# Mutating an antibody Fv against a Bacillota acyl carrier protein

Target, acyl carrier protein: MSKVSETVFKCHTKLMKERGIERESCAELEVRRANGIDSLGIVNLILDIEEELNIDMDEYLPSIRKCKTIGEIVNIIENACA

Starting Fv: VH: QVQLQQSGAELVKPGASVKLSCKASGYDTDGLEYYWVKQRPGQGLEWIGEIVIQNGKANFNEKFKSKATLTVDKSSSTAYMQLSSLTSEDSAVYYCTRYDDTAYWGQGTLVTVSA VL: DIQMTQSPASLSVSVGETVTITCRASENIKFAVAWYQQKQGKSPQLLVYAASILTDGVPSRFSGSGSGTQYSLKINSLQSEDFGSYYCQHLRISPSTFGGGTKLEIK

The predicted pose of the binder on its target:
Amino acid sequence: MSKVSETVFKCHTKLMKERGIERESCAELEVRRANGIDSLGIVNLILDIEEELNIDMDEYLPSIRKCKTIGEIVNIIENACA
Amino acid sequence: QVQLQQSGAELVKPGASVKLSCKASGYDTDGLEYYWVKQRPGQGLEWIGEIVIQNGKANFNEKFKSKATLTVDKSSSTAYMQLSSLTSEDSAVYYCTRYDDTAYWGQGTLVTVSA
Amino acid sequence: DIQMTQSPASLSVSVGETVTITCRASENIKFAVAWYQQKQGKSPQLLVYAASILTDGVPSRFSGSGSGTQYSLKINSLQSEDFGSYYCQHLRISPSTFGGGTKLEIK
């Protein structure tokens, strides 16, 4: 598992916990309210990932906002970091 | 399509408490958090606080930490805000909101604190 | 807490003019900005979120832009129904504070 995947799953698990959802993140989870992600949650998720990885993802935000699963977010960030 | 229906206007005396309600109805009433906003007459919007629906955890703007208490009843899809130790500075319209795919706002509840 | 400084506080303008309202955040807010319209006696309504995404049903004459600490709402070819108050809000971190508002009045 890449450093990017580990970070994304950790940040998403934290977001879910803050929103009362006791679940571990994985690539198959959908980007939706049932998994702690609404218009505010996606912003918080991205900011936590940027801080943890010490990167700036501003140019990738439009692509990230179109993702349907957590795994798709991981792929975009992995490609940006390559 | 969520609608937020707030409780009716309140006329209360200084030092009293009031409990405002915000009921969610419509197609998809599930959500993550409620937010509360204050607006005094002719003034701007102030963020009061938020409450997580699933676990009832609340966070407040420091200005309102000792003034407001937030609760949620999941079974009735209703959020509540209690305002305590009321003064004339608490006279305002209070809104509840939720941010799903878009922002949903209740119609507001007018609270008037008058001796 | 992040402060939102909104300008101008008021504008007096005519139908057909172009208007720009600005907000400056005290810290980088990474596009976490919403813009609201509030008509007198009504609840605020969301126009723009994520700095630039128009809510469904909002006319295309509205647009949002900006990055970092500076954000703007632009109204092209103002219509009579656009008069009212406008607010920005950051959604970066709690408390999610609002700008001071801009009252848009008919000249």

The site combined a hydrophobic helical surface (L40, V43, I46, L47, L61) with a loop running through R33, D38 and S39, and further charges at R19, E50, D58 and R65. At the start, the heavy chain mainly covered R19 and the loop, the light chain spanned L47 to R65, and both touched L40.

Numbering is sequential along each chain, and residues never given a chain label are the target's. The structures and binding effects are plausible, but all were computed rather than measured. Each mutant was built on the reference, meaning the best design so far, and compared with it.

## 1. Heavy-chain Q54N and light-chain K30R

This pair was predicted to improve binding and became the reference. In CDR-H2, the shorter amide stayed against G20 and added a hydrogen bond to the R19 backbone. In CDR-L1, arginine kept the salt bridge to E50 but gave up contact with L47. Light-chain Y49 also gained a hydrogen bond to R65. The new bonds may explain the gain, though neither mutation was tested alone.

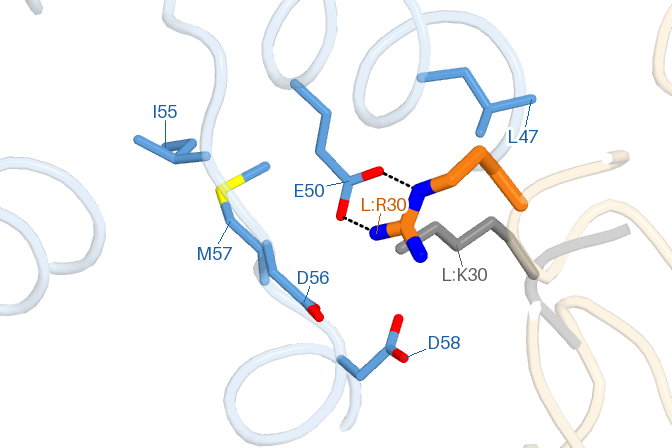
Light-chain K30R near L47, E50 and D58, with the old side chain gray, the new one orange and target residues blue. Dashes in these pictures mark polar contacts in a single prediction; some don't hold up in repeat predictions, and the text doesn't count them.

## 2. Light-chain F31V

The calculation disfavored this mutant. In the reference, the CDR-L1 phenylalanine lay across V43, I46, L47, E50 and L61, a largely hydrophobic patch suited to an aromatic ring. Valine touched only D58, and apparently did not make up for the lost packing.

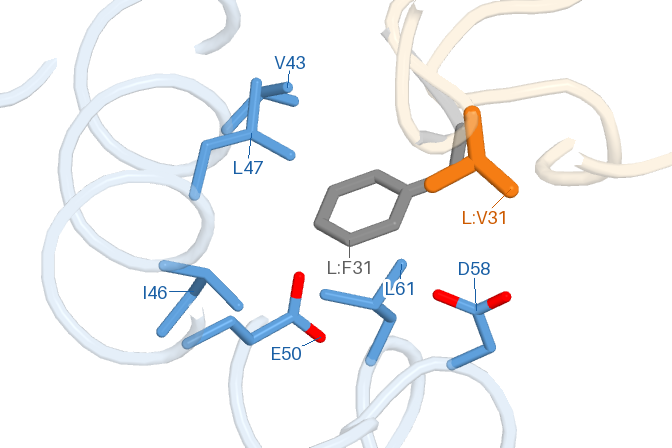
Light-chain F31V with V43, I46, L47, E50, D58 and L61.

## 3. Heavy-chain V52D and light-chain F31Y

The double mutant came out far behind in the prediction. The CDR-H2 valine had rested against R19 and the phenylalanine against the helical patch, but the mutant could not be placed reliably on the target. Burying a carboxylate or a hydroxyl can be costly, although there were no trustworthy contacts to show which, if either, mattered.

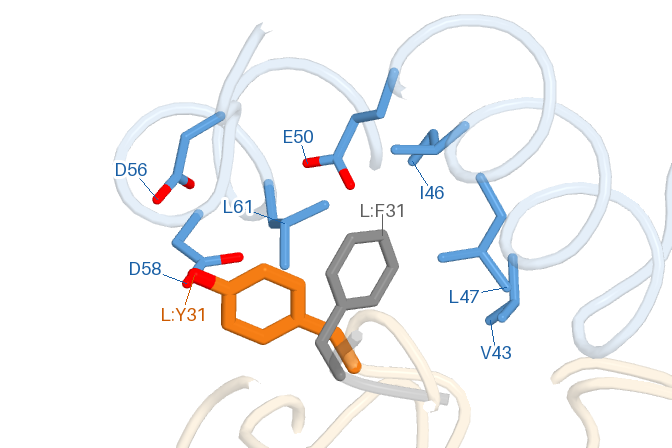
Light-chain F31Y, laid onto the reference pose, with V43, I46, L47, E50 and L61.

## 4. Heavy-chain D100G and light-chain Y49G

Together these mutations were predicted to impair binding. Glycine in CDR-H3 kept one backbone hydrogen bond to S39, but lost the other along with the R33 salt bridge. Removing the framework tyrosine ended its contact with S39 and its hydrogen bond to R65. Heavy-chain D30 and L32 also lost contacts, so the cost may have been spread widely.

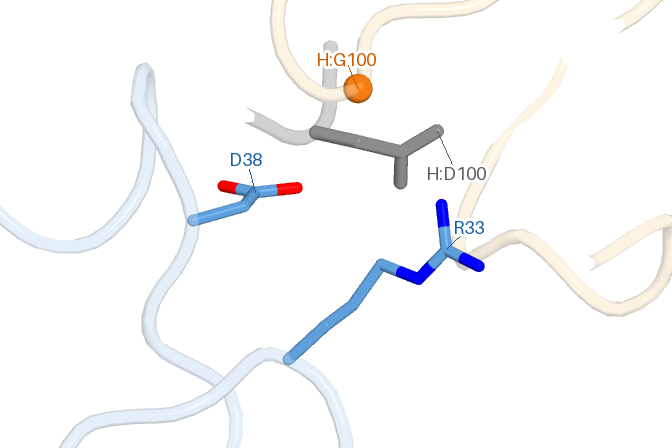
Heavy-chain D100G beside R33 and D38.

## 5. Heavy-chain Y35R and light-chain F31D

This mutant fell behind in the prediction. The CDR-H1 tyrosine had touched L40, whereas arginine brought a positive charge close to R19. The light-chain aspartate exchanged the hydrophobic patch for a salt bridge with R65, and light-chain Y49 lost its bond to that residue. Repulsion and lost packing probably outweighed the new ion pair.

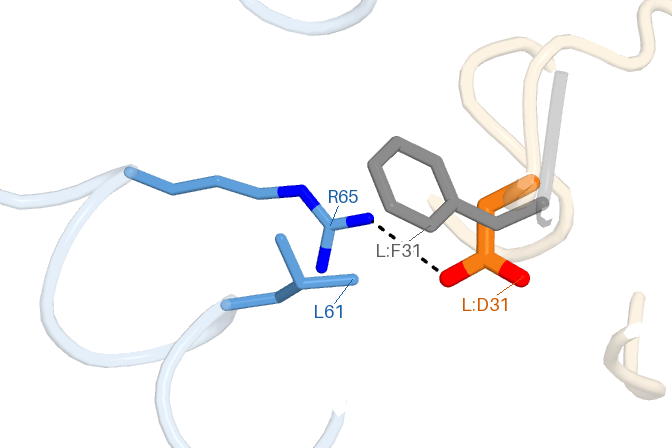
Light-chain F31D with L61 and R65, the old binder laid onto the new pose.

## 6. Light-chain F31I

Predicted binding was about unchanged, and the reference was kept. Like valine, isoleucine left the hydrophobic patch and touched only D58, so losing the ring's contacts did not always carry a penalty. The contacts do not explain why the two branched residues fared differently.

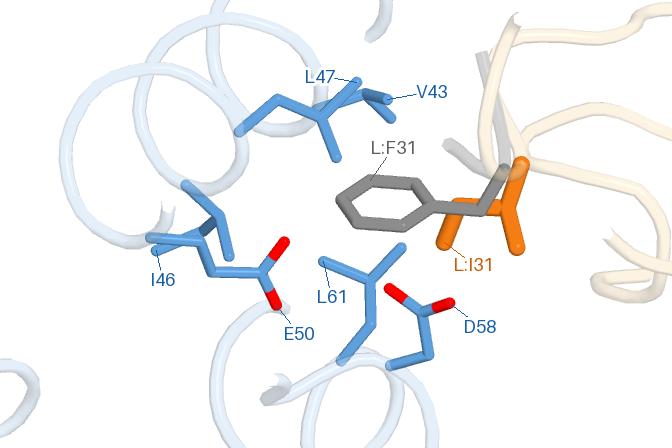
Light-chain F31I with V43, I46, L47, E50, D58 and L61.

## 7. Heavy-chain D100E and light-chain F31M

The pair was disfavored by the calculation. Glutamate preserved the R33 salt bridge and the backbone bonds to S39, and its longer side chain lay along R33. Methionine met only D58. Heavy-chain D30 lost its backbone bond to R33 and light-chain Y49 left S39, suggesting a disturbed fit that cannot be assigned to one mutation.

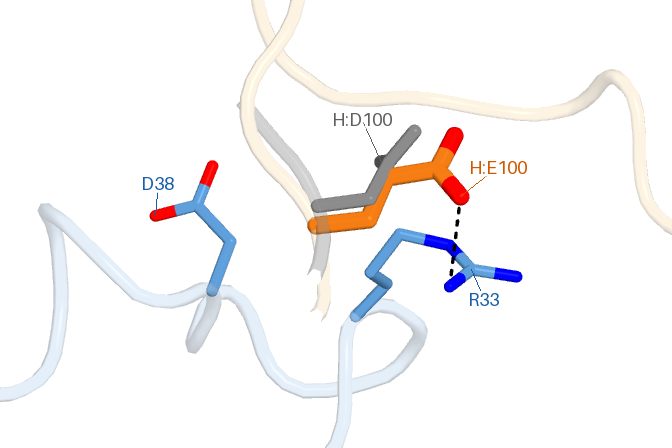
Heavy-chain D100E beside R33 and D38.

## 8. Heavy-chain L32W and D100E

These mutations were predicted to impair binding severely. Tryptophan in CDR-H1 touched the same residues as leucine: R19, R33, G36 and D38. However, the new glutamate made no salt bridge with R33, and R19 lost both its salt bridge to heavy-chain E33 and its backbone bond to heavy-chain N54. The bulky indole may have displaced both arginines, although it was never tested alone.

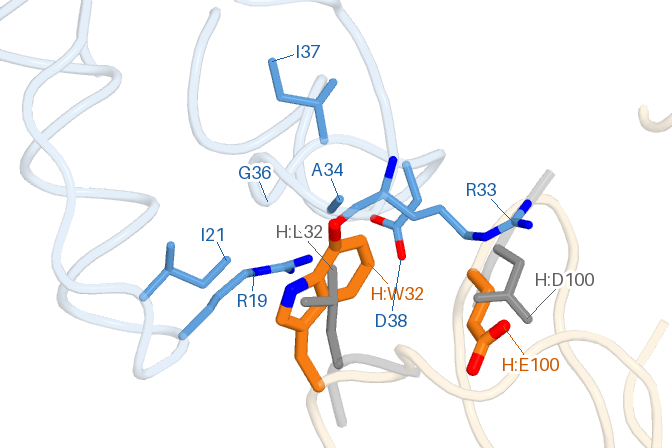
Heavy-chain L32W and D100E among R19, R33, G36 and D38.

## 9. Heavy-chain Y99H

Histidine came out behind in the prediction. It kept the CDR-H3 tyrosine's contact with L40 and added a hydrogen bond to S39, while light-chain Y49 lost contact with that serine. A smaller, more polar ring may have covered L40 less well, at a cost the new bond did not repay.

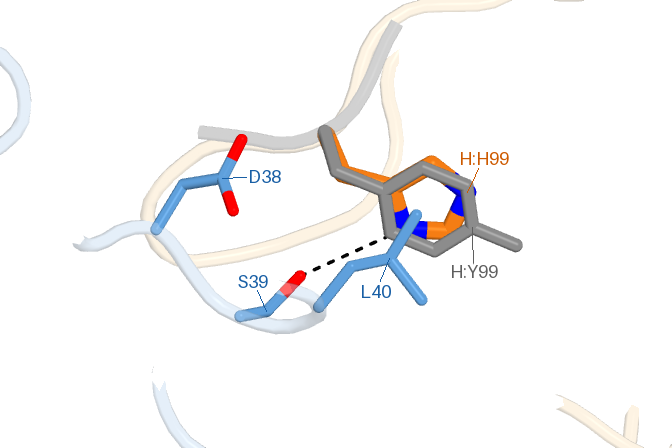
Heavy-chain Y99H beside D38, S39 and L40.

## 10. Heavy-chain D28L and Y99Q

The calculation disfavored this combination. The CDR-H1 aspartate had only grazed R33, and leucine found no lasting partner. Glutamine merely brushed D38 and L40, where tyrosine had sat against L40. Heavy-chain D100 also lost its bond to the S39 backbone. Looser CDR-H3 packing is a plausible cause, but was not isolated.

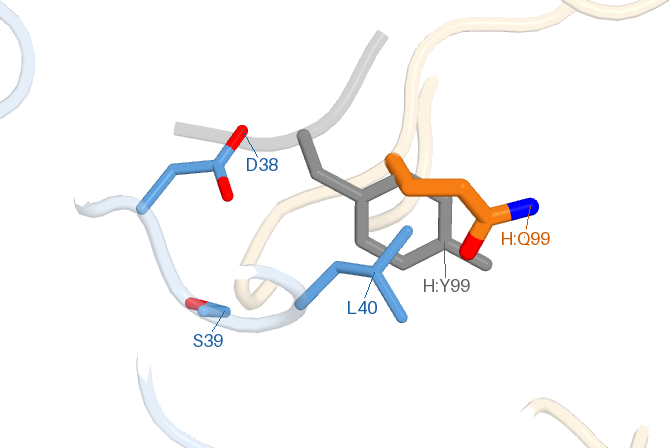
Heavy-chain Y99Q beside D38, S39 and L40.

## 11. Heavy-chain L32E and Y99D

This mutant was strongly disfavored by the calculation, which yielded no dependable binding geometry. Leucine had nestled among R19, R33, G36 and D38, and tyrosine against L40. Two carboxylates here would be costly to bury and might repel D38, though this is inferred from the reference alone.

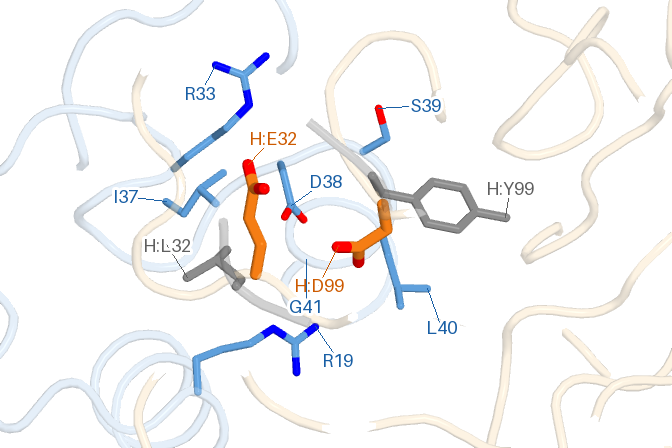
Heavy-chain L32E and Y99D with R19, R33, D38, S39 and L40.

## 12. Heavy-chain D28Y

Tyrosine came out about level in the prediction and was not carried forward. The aspartate's glancing contact with R33 disappeared and nothing replaced it, suggesting that this position contributed little in the reference.

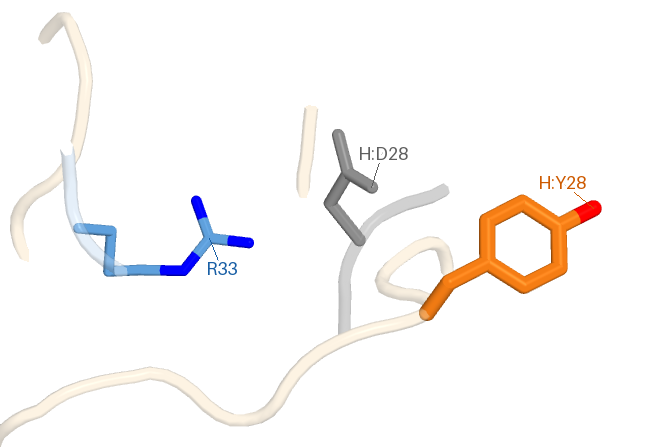
Heavy-chain D28Y with R33.

## 13. Heavy-chain Y35F and Y99V

Replacing both tyrosines was predicted to impair binding. Both new residues still touched L40, but heavy-chain D100 lost its bond to the S39 backbone. Hydrophobic contact with L40 was apparently not enough. The missing hydroxyls or the smaller CDR-H3 side chain may have altered the local fit.

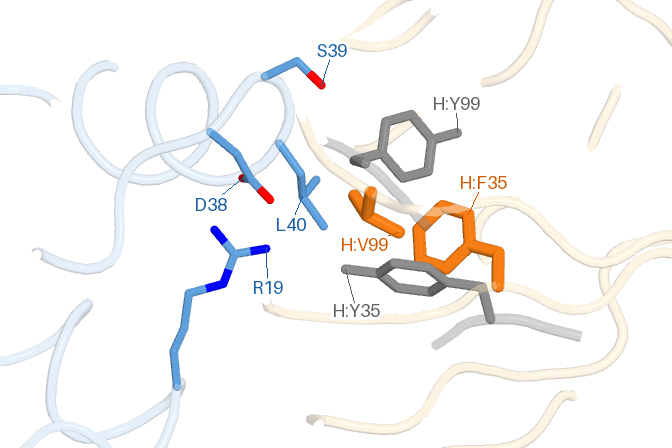
Heavy-chain Y35F and Y99V with R19, D38, S39 and L40.

## 14. Light-chain I93L and S94R

This mutant came out ahead in the prediction and became the reference. Neither CDR-L3 position held a persistent target contact before or after, so the contacts do not explain the gain. A change in loop shape or longer-range attraction to the target's acidic residues is possible.

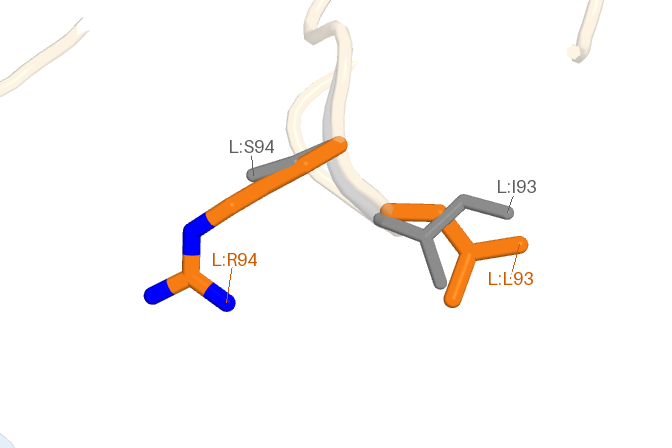
Light-chain I93L and S94R, with no target residue near enough to draw.

## 15. Light-chain S52E

The mutation was disfavored by the calculation. The CDR-L2 serine had no regular contact with the target, while glutamate just reached D58. Bringing two carboxylates together probably added repulsion without useful packing.

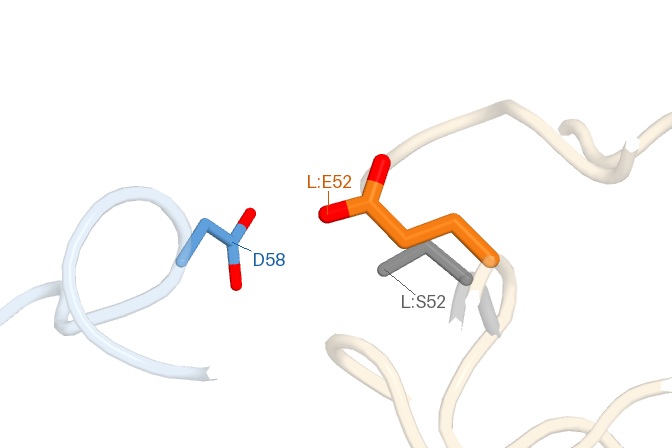
Light-chain S52E with D58.

## 16. Light-chain S52E and T55D

The prediction put this pair behind the reference. Glutamate skimmed D58 and L61, while the other CDR-L2 position stayed off the target as either threonine or aspartate. This again fits a penalty for negative charge near D58.

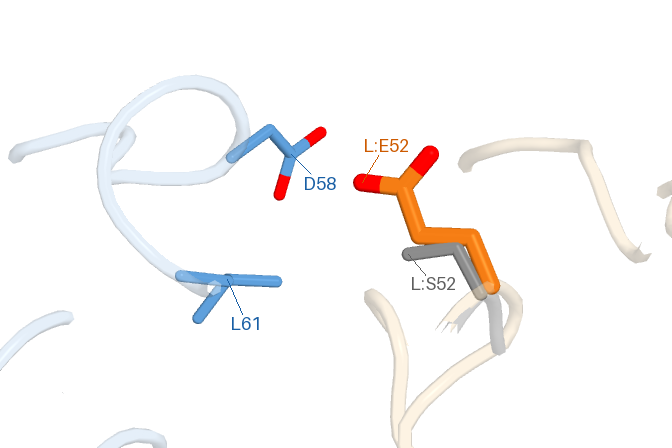
Light-chain S52E with D58 and L61.

## 17. Heavy-chain A103Q

Glutamine was favored by the calculation and was kept. Neither it nor the original CDR-H3 alanine engaged the target consistently. Elsewhere, light-chain A32 gained contact with L47, and heavy-chain D100 lost packing against R33 while keeping the salt bridge. The effect was presumably indirect, perhaps a small shift in how the Fv sat.

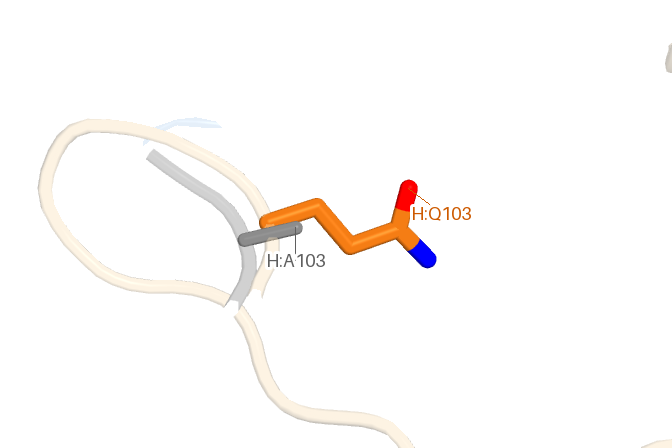
Heavy-chain A103Q, with no target residue near enough to draw.

## The final design

Best Fv overall: VH: QVQLQQSGAELVKPGASVKLSCKASGYDTDGLEYYWVKQRPGQGLEWIGEIVINNGKANFNEKFKSKATLTVDKSSSTAYMQLSSLTSEDSAVYYCTRYDDTQYWGQGTLVTVSA VL: DIQMTQSPASLSVSVGETVTITCRASENIRFAVAWYQQKQGKSPQLLVYAASILTDGVPSRFSGSGSGTQYSLKINSLQSEDFGSYYCQHLRLRPSTFGGGTKLEIK

It carried heavy-chain Q54N and A103Q with light-chain K30R, I93L and S94R, and came out far ahead of the start in the prediction, with a confidently modelled interface.

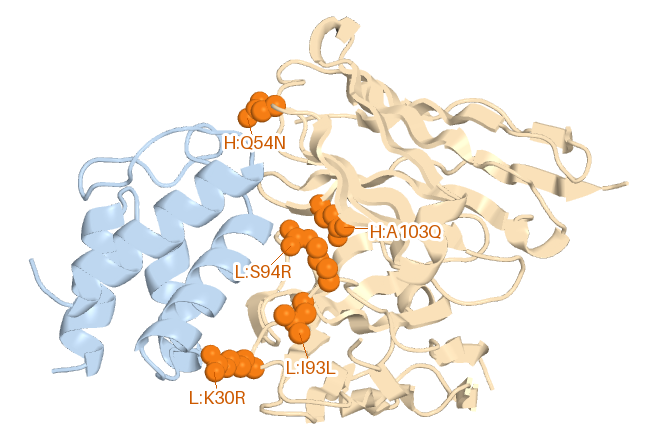
The final complex, with the target pale blue, the binder pale orange and side chains that differ from the start as orange spheres.

## What this target wants from a binder

Around R19 and the loop, the predictions favor compact hydrophobic side chains flanked by acids. Heavy-chain L32 and V52 supplied the packing, while heavy-chain E33 and D100 paired with R19 and R33, respectively. Hydrogen bonds ran from the heavy-chain D100 backbone to S39 and from heavy-chain N54 to the R19 backbone. Over L40, the predictions favor keeping heavy-chain Y35 and Y99, since every mutant that changed either fell behind, although only the latter was changed alone.

On the helical surface, they favor light-chain F31 across the hydrophobic patch, with isoleucine the only tested substitute that held level. In the final model, light-chain R30 and R92 paired with E50 and E51, and light-chain Y49 hydrogen-bonded to R65. Positions outside direct contact in CDR-L3 and CDR-H3 are also worth varying.

The predictions argue against an acid at light-chain position 52, near D58. On the weaker evidence of double mutants, they also argue against extra bulk or negative charge at heavy-chain position 32, positive charge beside R19, and combining heavy-chain V52D with light-chain F31Y.